Student: The target is a plasmid stabilization protein from Moraxella: MNNITYTVVYEPRVLDALTEISFYYAEKGGQELADKMFDNIVMQLDKLEFMPFGCQKTDFCEDIRRMVIKTPPYLAYYTVVETQVRILELIHASKDQDLIRQKYENF

The starting binder is a nanobody, numbered sequentially: QVQLQESGGGLVQPGGSLRLSCAASGSLFSQSAMGWYRQAPGKQREPVAISFASGTLKYAEPVKGRFTISRDNAQNKVYLQMNSLKPEDTAVYYCWLFSPRSVRYSWGQGTQVTVSS

The two are predicted to dock like this:
């Protein structure tokens, strides 16, 4: 009997990132594309409700893990505290990740 | 449960102005992105203006310089001031909200804007 279910919670900047991603794809290819890309990201993050420790730890902070989302190409950084999976950042895979390292190296 | 109610649509001549208003029920809208989408007959719904939770604003290219989004977090309202209206702005305008708790969009019922002689 499994009694541990994690709750995925989002930092405000991640919610804004999701909104910006949706806006970008709606302008690029219409609302149907935007909905598909949005749903793909959220579905990947929802998997963390059941397998929060499956993604690789970052090299700059043992408490922070990184999920690779291939379609659309994004990286999600998260931490697990008690029964919460806290999504800290959502950035395009092509963006400079050193800013994330600097922000969280003393986390 | 979030409910959205738009108002302010109507018929206006080219070059005219309208102000749309959207009232949201609930609390903590300062943590939500809110905005406006529109759907013209036979087209997909498209973004118009977004007010991000961070305070950042974003506009679709066809409306830049003509439309202004604003929000009142104390009253849980978002507004769209539409100036220099053109016939191609004719559409049903939808208020929407991105709920931080459910990670889902909520949509209003829409308000018709018609720009015609």
């Amino acid at each position: 009997m499994n009694n541990i279910t994690y709750t995925v919670v989002y930092e405000p900047r991640v919610l804004d990132a999701l909104t910006e991603i949706s806006f970008y794809y709606a302008e690029k290819g219409g609302q149907e594309l935007a909905d598909k890309m949005f749903d793909n990201i959220v579905m990947q993050l929802d998997k963390l409700e059941f397998m929060p420790f499956g993604c690789q730890k970052t090299d700059f902070c043992e408490d922070i893990r990184r999920m690779v989302i291939k379609t659309p190409p994004y990286l999600a950084y998260y931490t697990v505290v008690e029964t919460q999976v806290r999504i800290l950042e959502l950035i395009h895979a092509s963006k400079d990740q050193d800013l994330i390292r600097q922000k969280y190296e003393n986390f | 449960q979030v409910q959205l109610q738009e108002s302010g649509g109507g018929l206006v001549q080219p070059g005219g102005s309208l102000r749309l208003s959207c009232a949201a029920s609930g609390s903590l809208f300062s943590q939500s992105a809110m905005g406006w989408y529109r759907q013209a007959p036979g087209k997909q719904r498209e973004p118009v203006a977004i007010s991000f939770a961070s305070g950042t604003l974003k506009y679709a290219e066809p409306v830049k310089g003509r439309f202004t989004i604003s929000r009142d977090n104390a009253q849980n309202k978002v507004y769209l001031q539409m100036n220099s209206l053109k016939p191609e702005d004719t559409a049903v305008y939808y208020c929407w909200l991105f709920s931080p708790r459910s990670v889902r969009y909520s949509w209003g019922q829409g308000t018709q804007v018609t720009v015609s002689s």

Tutor: Every structure and binding effect we discuss is inferred by computation, not observed.

Student: The binder's F52, in CDR2, rests against target D16, T19 and E20. Can I order F52W without worrying about losing binding?

Tutor: No, predicted binding drops sharply. The mutant cannot be placed on the target with confidence, so there are no new contacts to interpret. Tryptophan may simply be too large here.

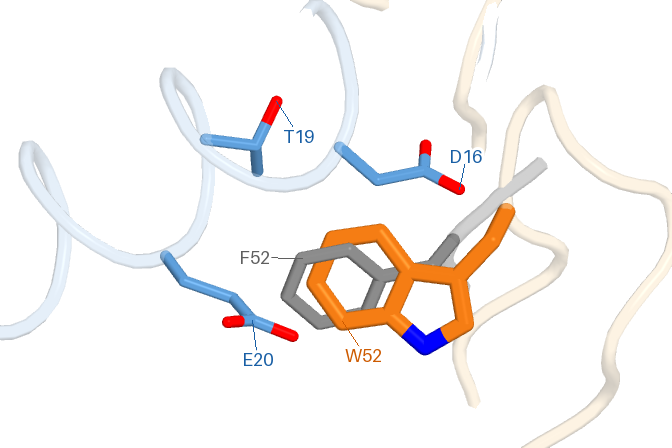
F52W near target D16, T19 and E20, with the old side chain gray, the new one orange and target residues blue. In every panel, a dashed line is a polar contact in that particular model; the text follows the consensus of the predictions, so the two can differ.

Student: Y59, also in CDR2, only grazes target F23. Is Y59T likely to hurt the interaction?

Tutor: No, the predicted interaction stays about the same. Threonine grazes F23 too, suggesting that the ring adds little.

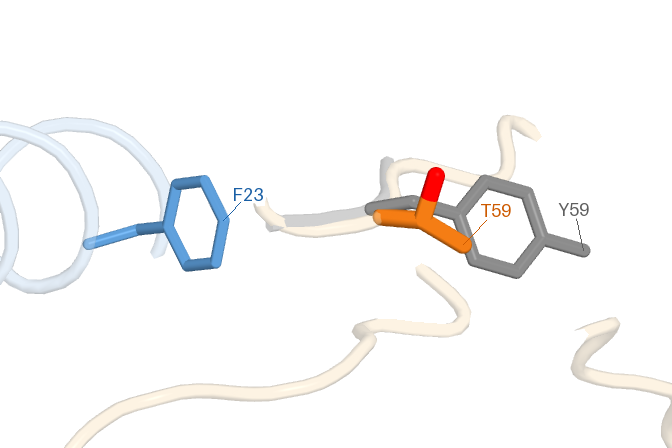
Y59T beside target F23.

Student: Back at F52, over target D16, T19 and E20, is the F52Y mutant a stronger binder than the incumbent, our best design so far?

Tutor: No, it is predicted to be weaker. Tyrosine keeps those contacts and hydrogen-bonds to E20, but binder Q44 loses its bonds to the backbone of target Q31 and E32, and binder P47 leaves target A26. The extra bulk may shift the whole nanobody.

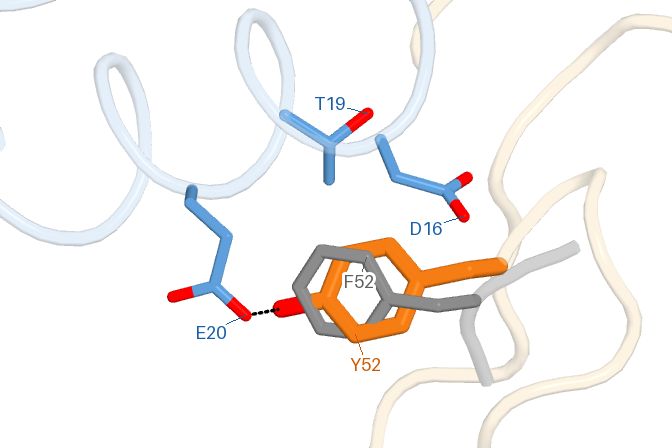
F52Y with target D16, T19 and E20.

Student: If F52L went in against those same residues, would the complex be more or less stable?

Tutor: More stable, by prediction, so this becomes the incumbent. Leucine keeps the same partners. With both larger rings faring worse, a compact nonpolar side chain probably fits this helix face best.

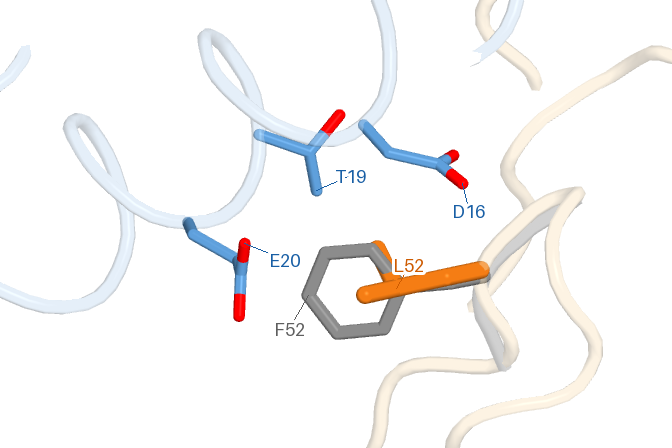
F52L with target D16, T19 and E20.

Student: I50, in CDR2, lies against target T19 and F23. Can I order I50W without losing binding?

Tutor: No, a large drop is predicted. Tryptophan keeps F23 and hydrogen-bonds to E20, but gives up T19, while the binder's framework loses contacts with target A26 and E32. The broad, rigid ring probably disturbs how the surfaces meet.

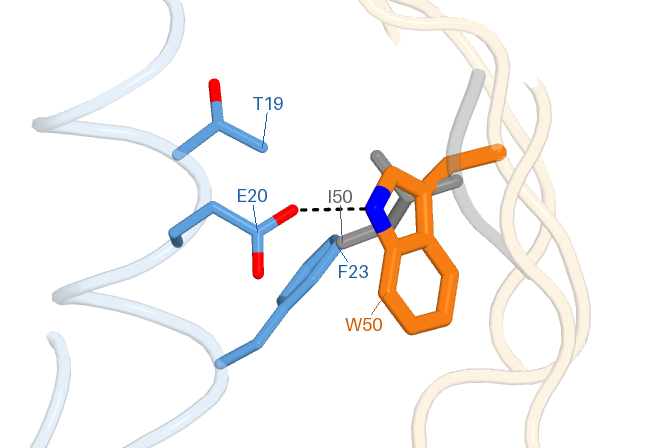
I50W with target T19, E20 and F23.

Student: P100, in CDR3, sits against target L15. Would P100A harm the interaction?

Tutor: No, it is expected to stay about level. Alanine hardly reaches L15, so that contact seems dispensable.

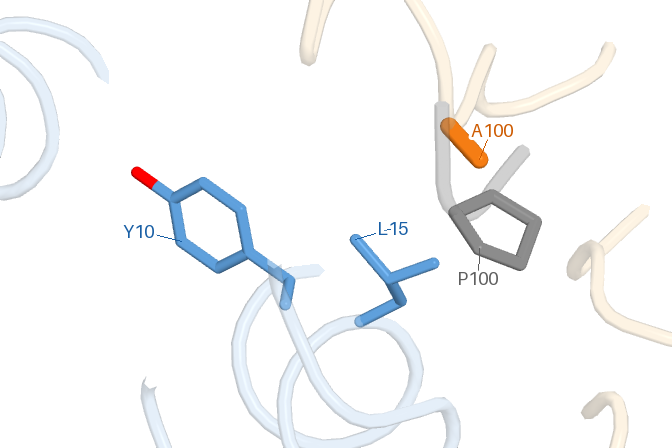
P100A with target Y10 and L15.

Student: Returning to Y59 and its glancing contact with target F23, does Y59L bind more strongly than the incumbent?

Tutor: No, the two are predicted to be equivalent. Leucine also just brushes F23, and some hydrogen bonds come and go elsewhere. Like threonine, it suggests a tolerant position at the rim.

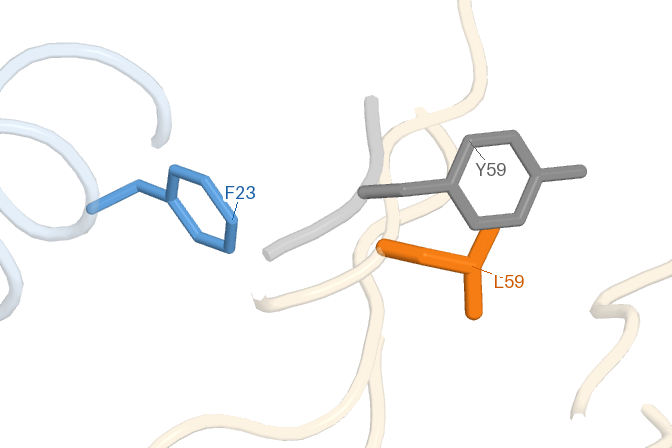
Y59L beside target F23.

Student: The binder's Q31, in CDR1, skims target P12, while F98, in CDR3, presses on target L15, L18 and F38. Would Q31M with F98K make the complex more or less stable?

Tutor: About equally stable, as modelled. Methionine skims L15, and lysine retains only L15, but binder V103 now reaches L18 and F38. That may compensate for the lost ring, though the two replacements cannot be judged separately.

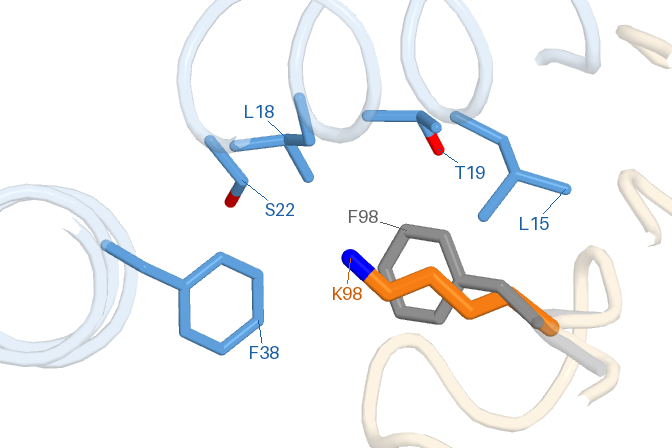
F98K with target L15, L18, T19, S22 and F38.

Student: A33, in CDR1, touches target T19, and I50 touches T19 and F23. Can I order A33R with I50R and keep binding?

Tutor: Yes, predicted binding holds steady. R33 forms a salt bridge with target D16, hydrogen-bonds to the P12 backbone and lies against L15 and T19. R50 pairs with E20 and keeps F23. The charges suit these acidic residues, but binder Q44 loses its bonds to the target backbone, perhaps cancelling the benefit.

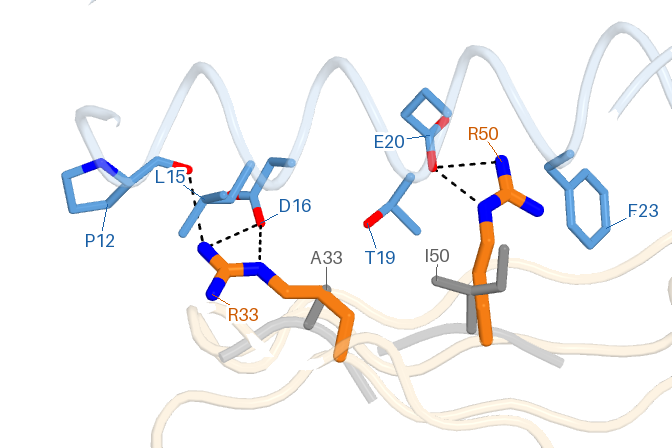
A33R and I50R with target P12, L15, D16, T19, E20 and F23.

Student: V103, in CDR3, leans on target Y10. Is V103I likely to hurt?

Tutor: No, the computed interaction is much the same. Isoleucine extends to target F38 and V42 as well, yet the wider contact brings no clear gain, so we keep valine.

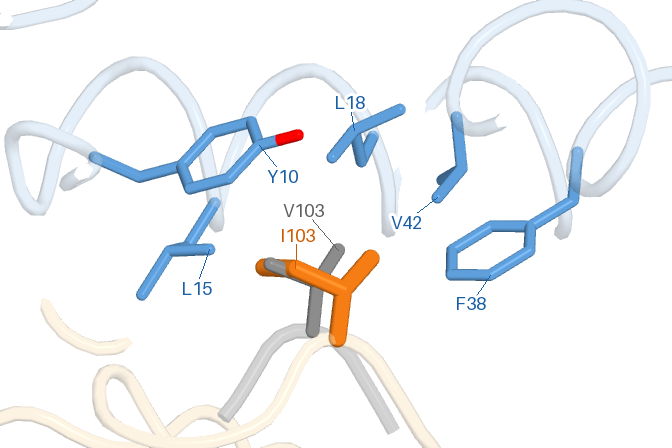
V103I with target Y10, L15, L18, F38 and V42.

Student: With A33 resting on target T19, is the A33S mutant a stronger binder than the incumbent?

Tutor: No, it is predicted to be equivalent. Serine stays on T19 and hydrogen-bonds to it and to D16. Those bonds may only repay the cost of taking polar groups out of water.

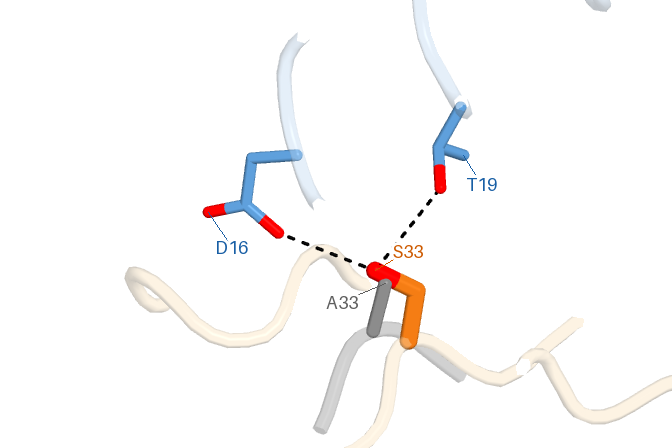
A33S with target D16 and T19.

Student: S99, in CDR3, scarcely meets target L15. Would S99G leave the complex more or less stable?

Tutor: About equally stable in the prediction. Glycine also scarcely meets L15. Binder P100 gains a backbone hydrogen bond with target Y10, while binder Y105 loses its bond to target S22, so the loop seems to trade contacts evenly.

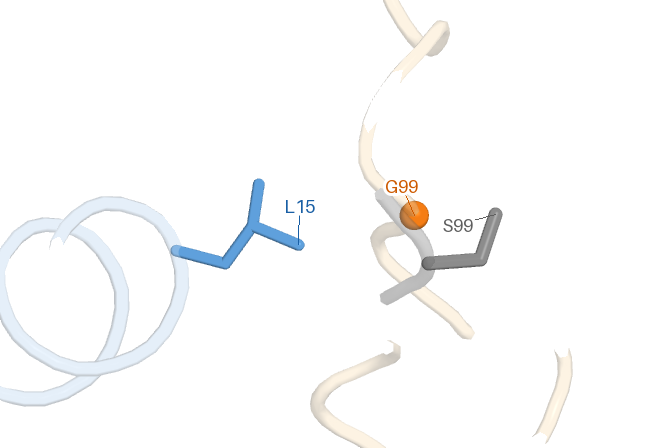
S99G beside target L15.

Student: F98 still covers target L15, L18 and F38. Can I order F98L without worrying about binding?

Tutor: Yes, binding is predicted to improve, and this is the new incumbent. Leucine keeps L15 and F38 but lets go of L18. The contacts alone don't explain the gain, though a smaller nonpolar side chain may settle more comfortably into this greasy patch.

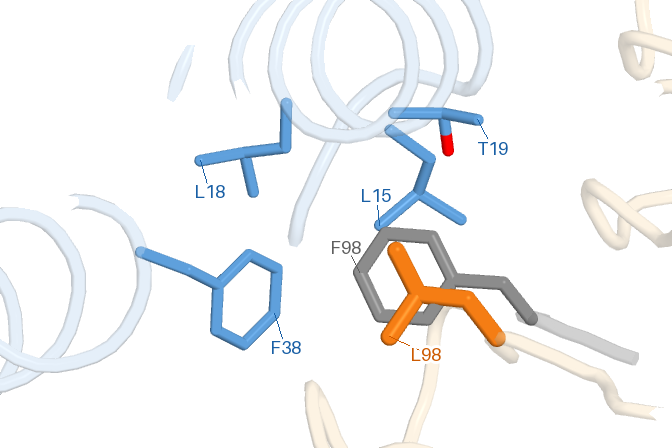
F98L with target L15, L18, T19 and F38.

Student: Y105, in CDR3, rests on target F38. Would Y105F damage the interaction?

Tutor: No, it should stay about the same in the model. Phenylalanine keeps the F38 contact, so the hydroxyl seems unnecessary. The incumbent stands.

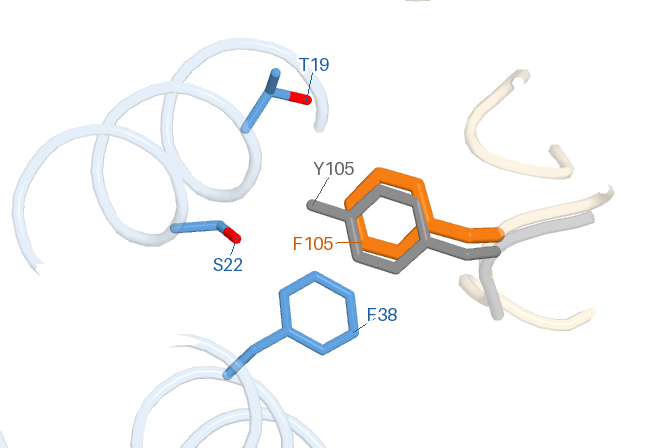
Y105F with target T19, S22 and F38.

Student: A53, in CDR2, hydrogen-bonds through its backbone to target D16. Is A53L a stronger binder than the incumbent?

Tutor: Yes, it is predicted to be stronger and takes over as incumbent. Leucine preserves that bond and adds packing against target P12, L15 and D16. Covering this extra surface probably outweighs the losses, which include a hydrogen bond from binder S54 to D16.

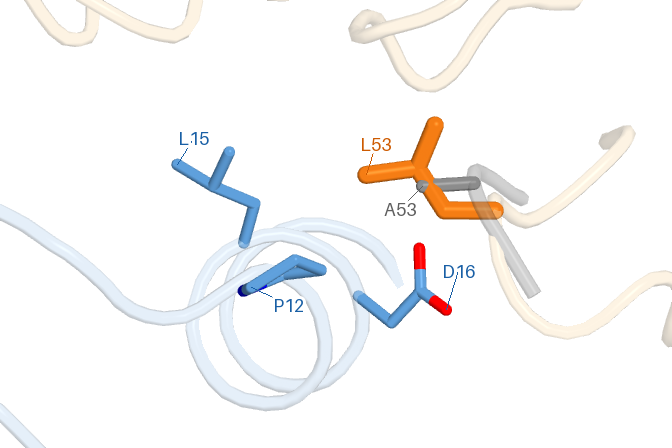
A53L with target P12, L15 and D16.

Student: L98 contacts target L15 and F38, and Y105 also contacts F38. With L98N and Y105V together, would the complex be more or less stable?

Tutor: Less stable, by prediction. Asparagine only brushes target L15, L18, T19 and F38, and valine makes no lasting contact. Loosening the nonpolar cover over F38 is the likely cause, but neither replacement can be blamed individually.

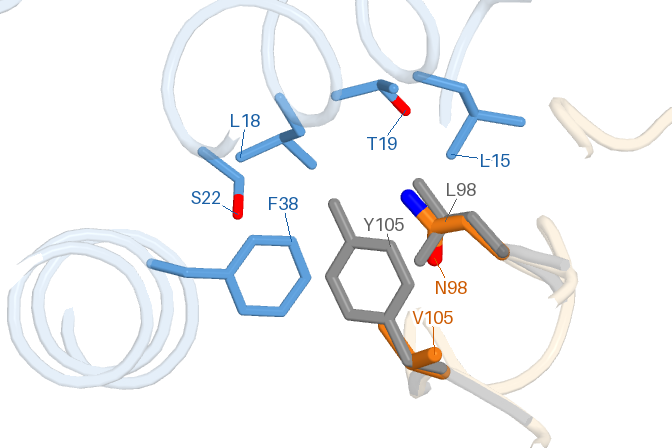
L98N and Y105V with target L15, L18, T19, S22 and F38.

Student: A33 sits on target T19, and Y105 on target F38. Can I order A33P with Y105F without losing binding?

Tutor: Yes, predicted binding improves, and both enter the incumbent. Proline touches L15 as well as T19, and phenylalanine keeps F38. Elsewhere, binder V103 reaches target V42, and the backbone of binder E61 bonds to target E27. Proline may add packing and stiffen CDR1. Y105F alone made little difference on an earlier incumbent, but A33P is never tried alone, so the credit stays with the pair.

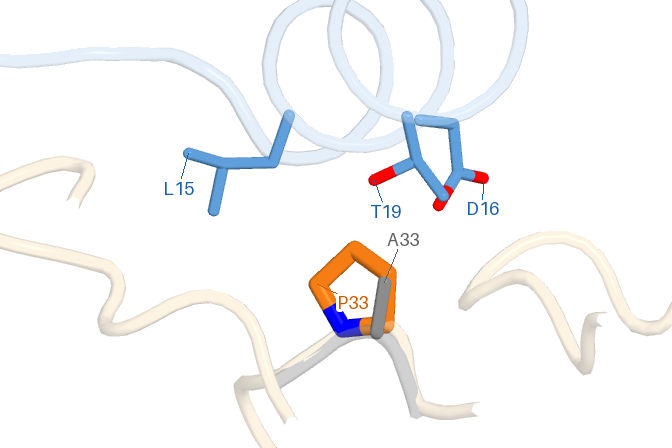
A33P with target L15, D16 and T19.

Student: K58, in CDR2, forms a salt bridge with target E20 and lies against E20 and F23. Is K58R likely to hurt?

Tutor: No, little change is predicted. Arginine keeps the salt bridge and the F23 contact, so either positive side chain seems to serve.

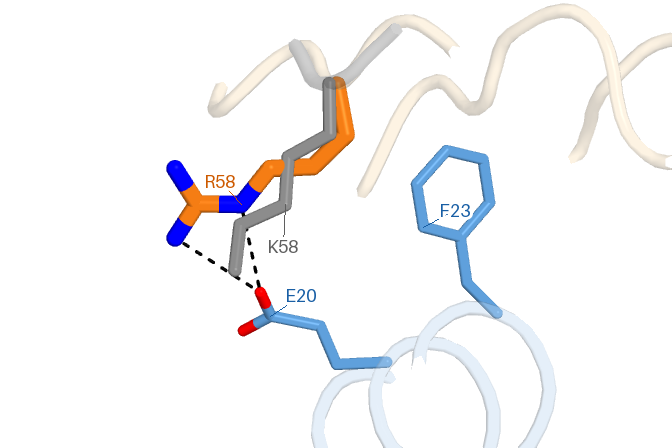
K58R with target E20 and F23.

Student: The binder's Q31 now just skims target L15. Is Q31H a stronger binder than the incumbent?

Tutor: No, it is predicted to be equivalent. Histidine is just as marginal a contact, probably too far out to matter.

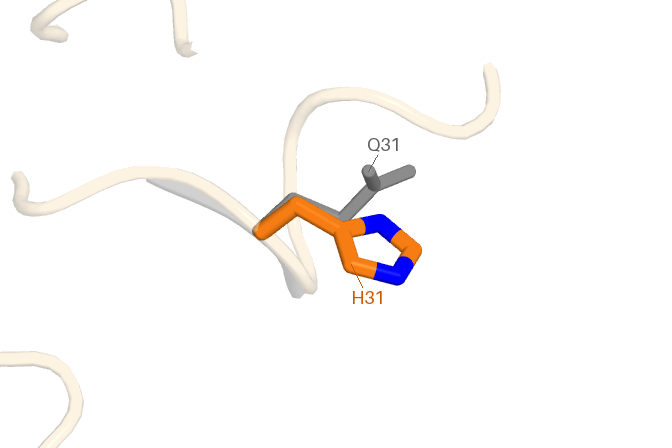
Q31H, with no target residue close enough to be drawn.

Student: Which design comes out best, then?

Tutor: The incumbent carrying A33P, F52L, A53L, F98L and Y105F. It is predicted to bind far better than the start, with a confidently modelled interface: QVQLQESGGGLVQPGGSLRLSCAASGSLFSQSPMGWYRQAPGKQREPVAISLLSGTLKYAEPVKGRFTISRDNAQNKVYLQMNSLKPEDTAVYYCWLLSPRSVRFSWGQGTQVTVSS

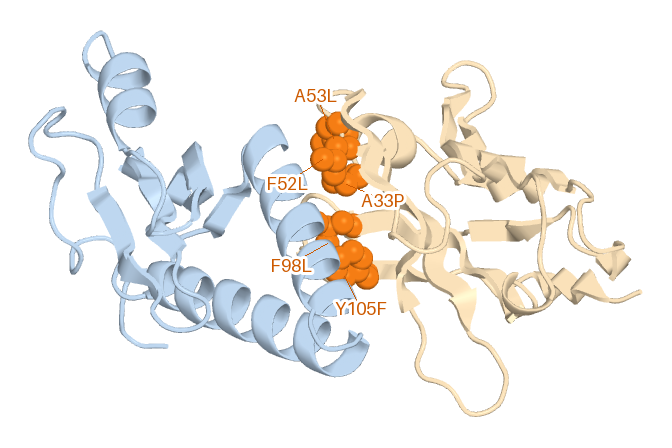
The final complex, with the target pale blue, the binder pale orange and side chains that differ from the start as orange spheres.

Student: What does this target want from a binder?

Tutor: The predictions favor compact nonpolar side chains along the target helix running through L15, T19 and F23. That means isoleucine at binder position 50, leucine at 52 and 53, and proline at 33, taken together with F105. Beside that helix, they favor covering target F38 with leucine at 98 and an aromatic ring at 105, while V103 meets target Y10 and V42.

Around this core, the best design keeps W96 on target T19, P47 on target F23 and A26, a positive charge at 58 for target E20, and backbone hydrogen bonds from 53 and 54 to target D16. Binder positions 31, 59, 99 and 100 appear tolerant of the replacements tried.

The predictions argue against tryptophan at 50 or 52, tyrosine at 52, and removing the nonpolar bulk at 98 and 105 together. Replacements that add salt bridges or side-chain hydrogen bonds to the acidic D16 and E20 bring no predicted gain here, so a close fit seems to matter more than extra polar contacts.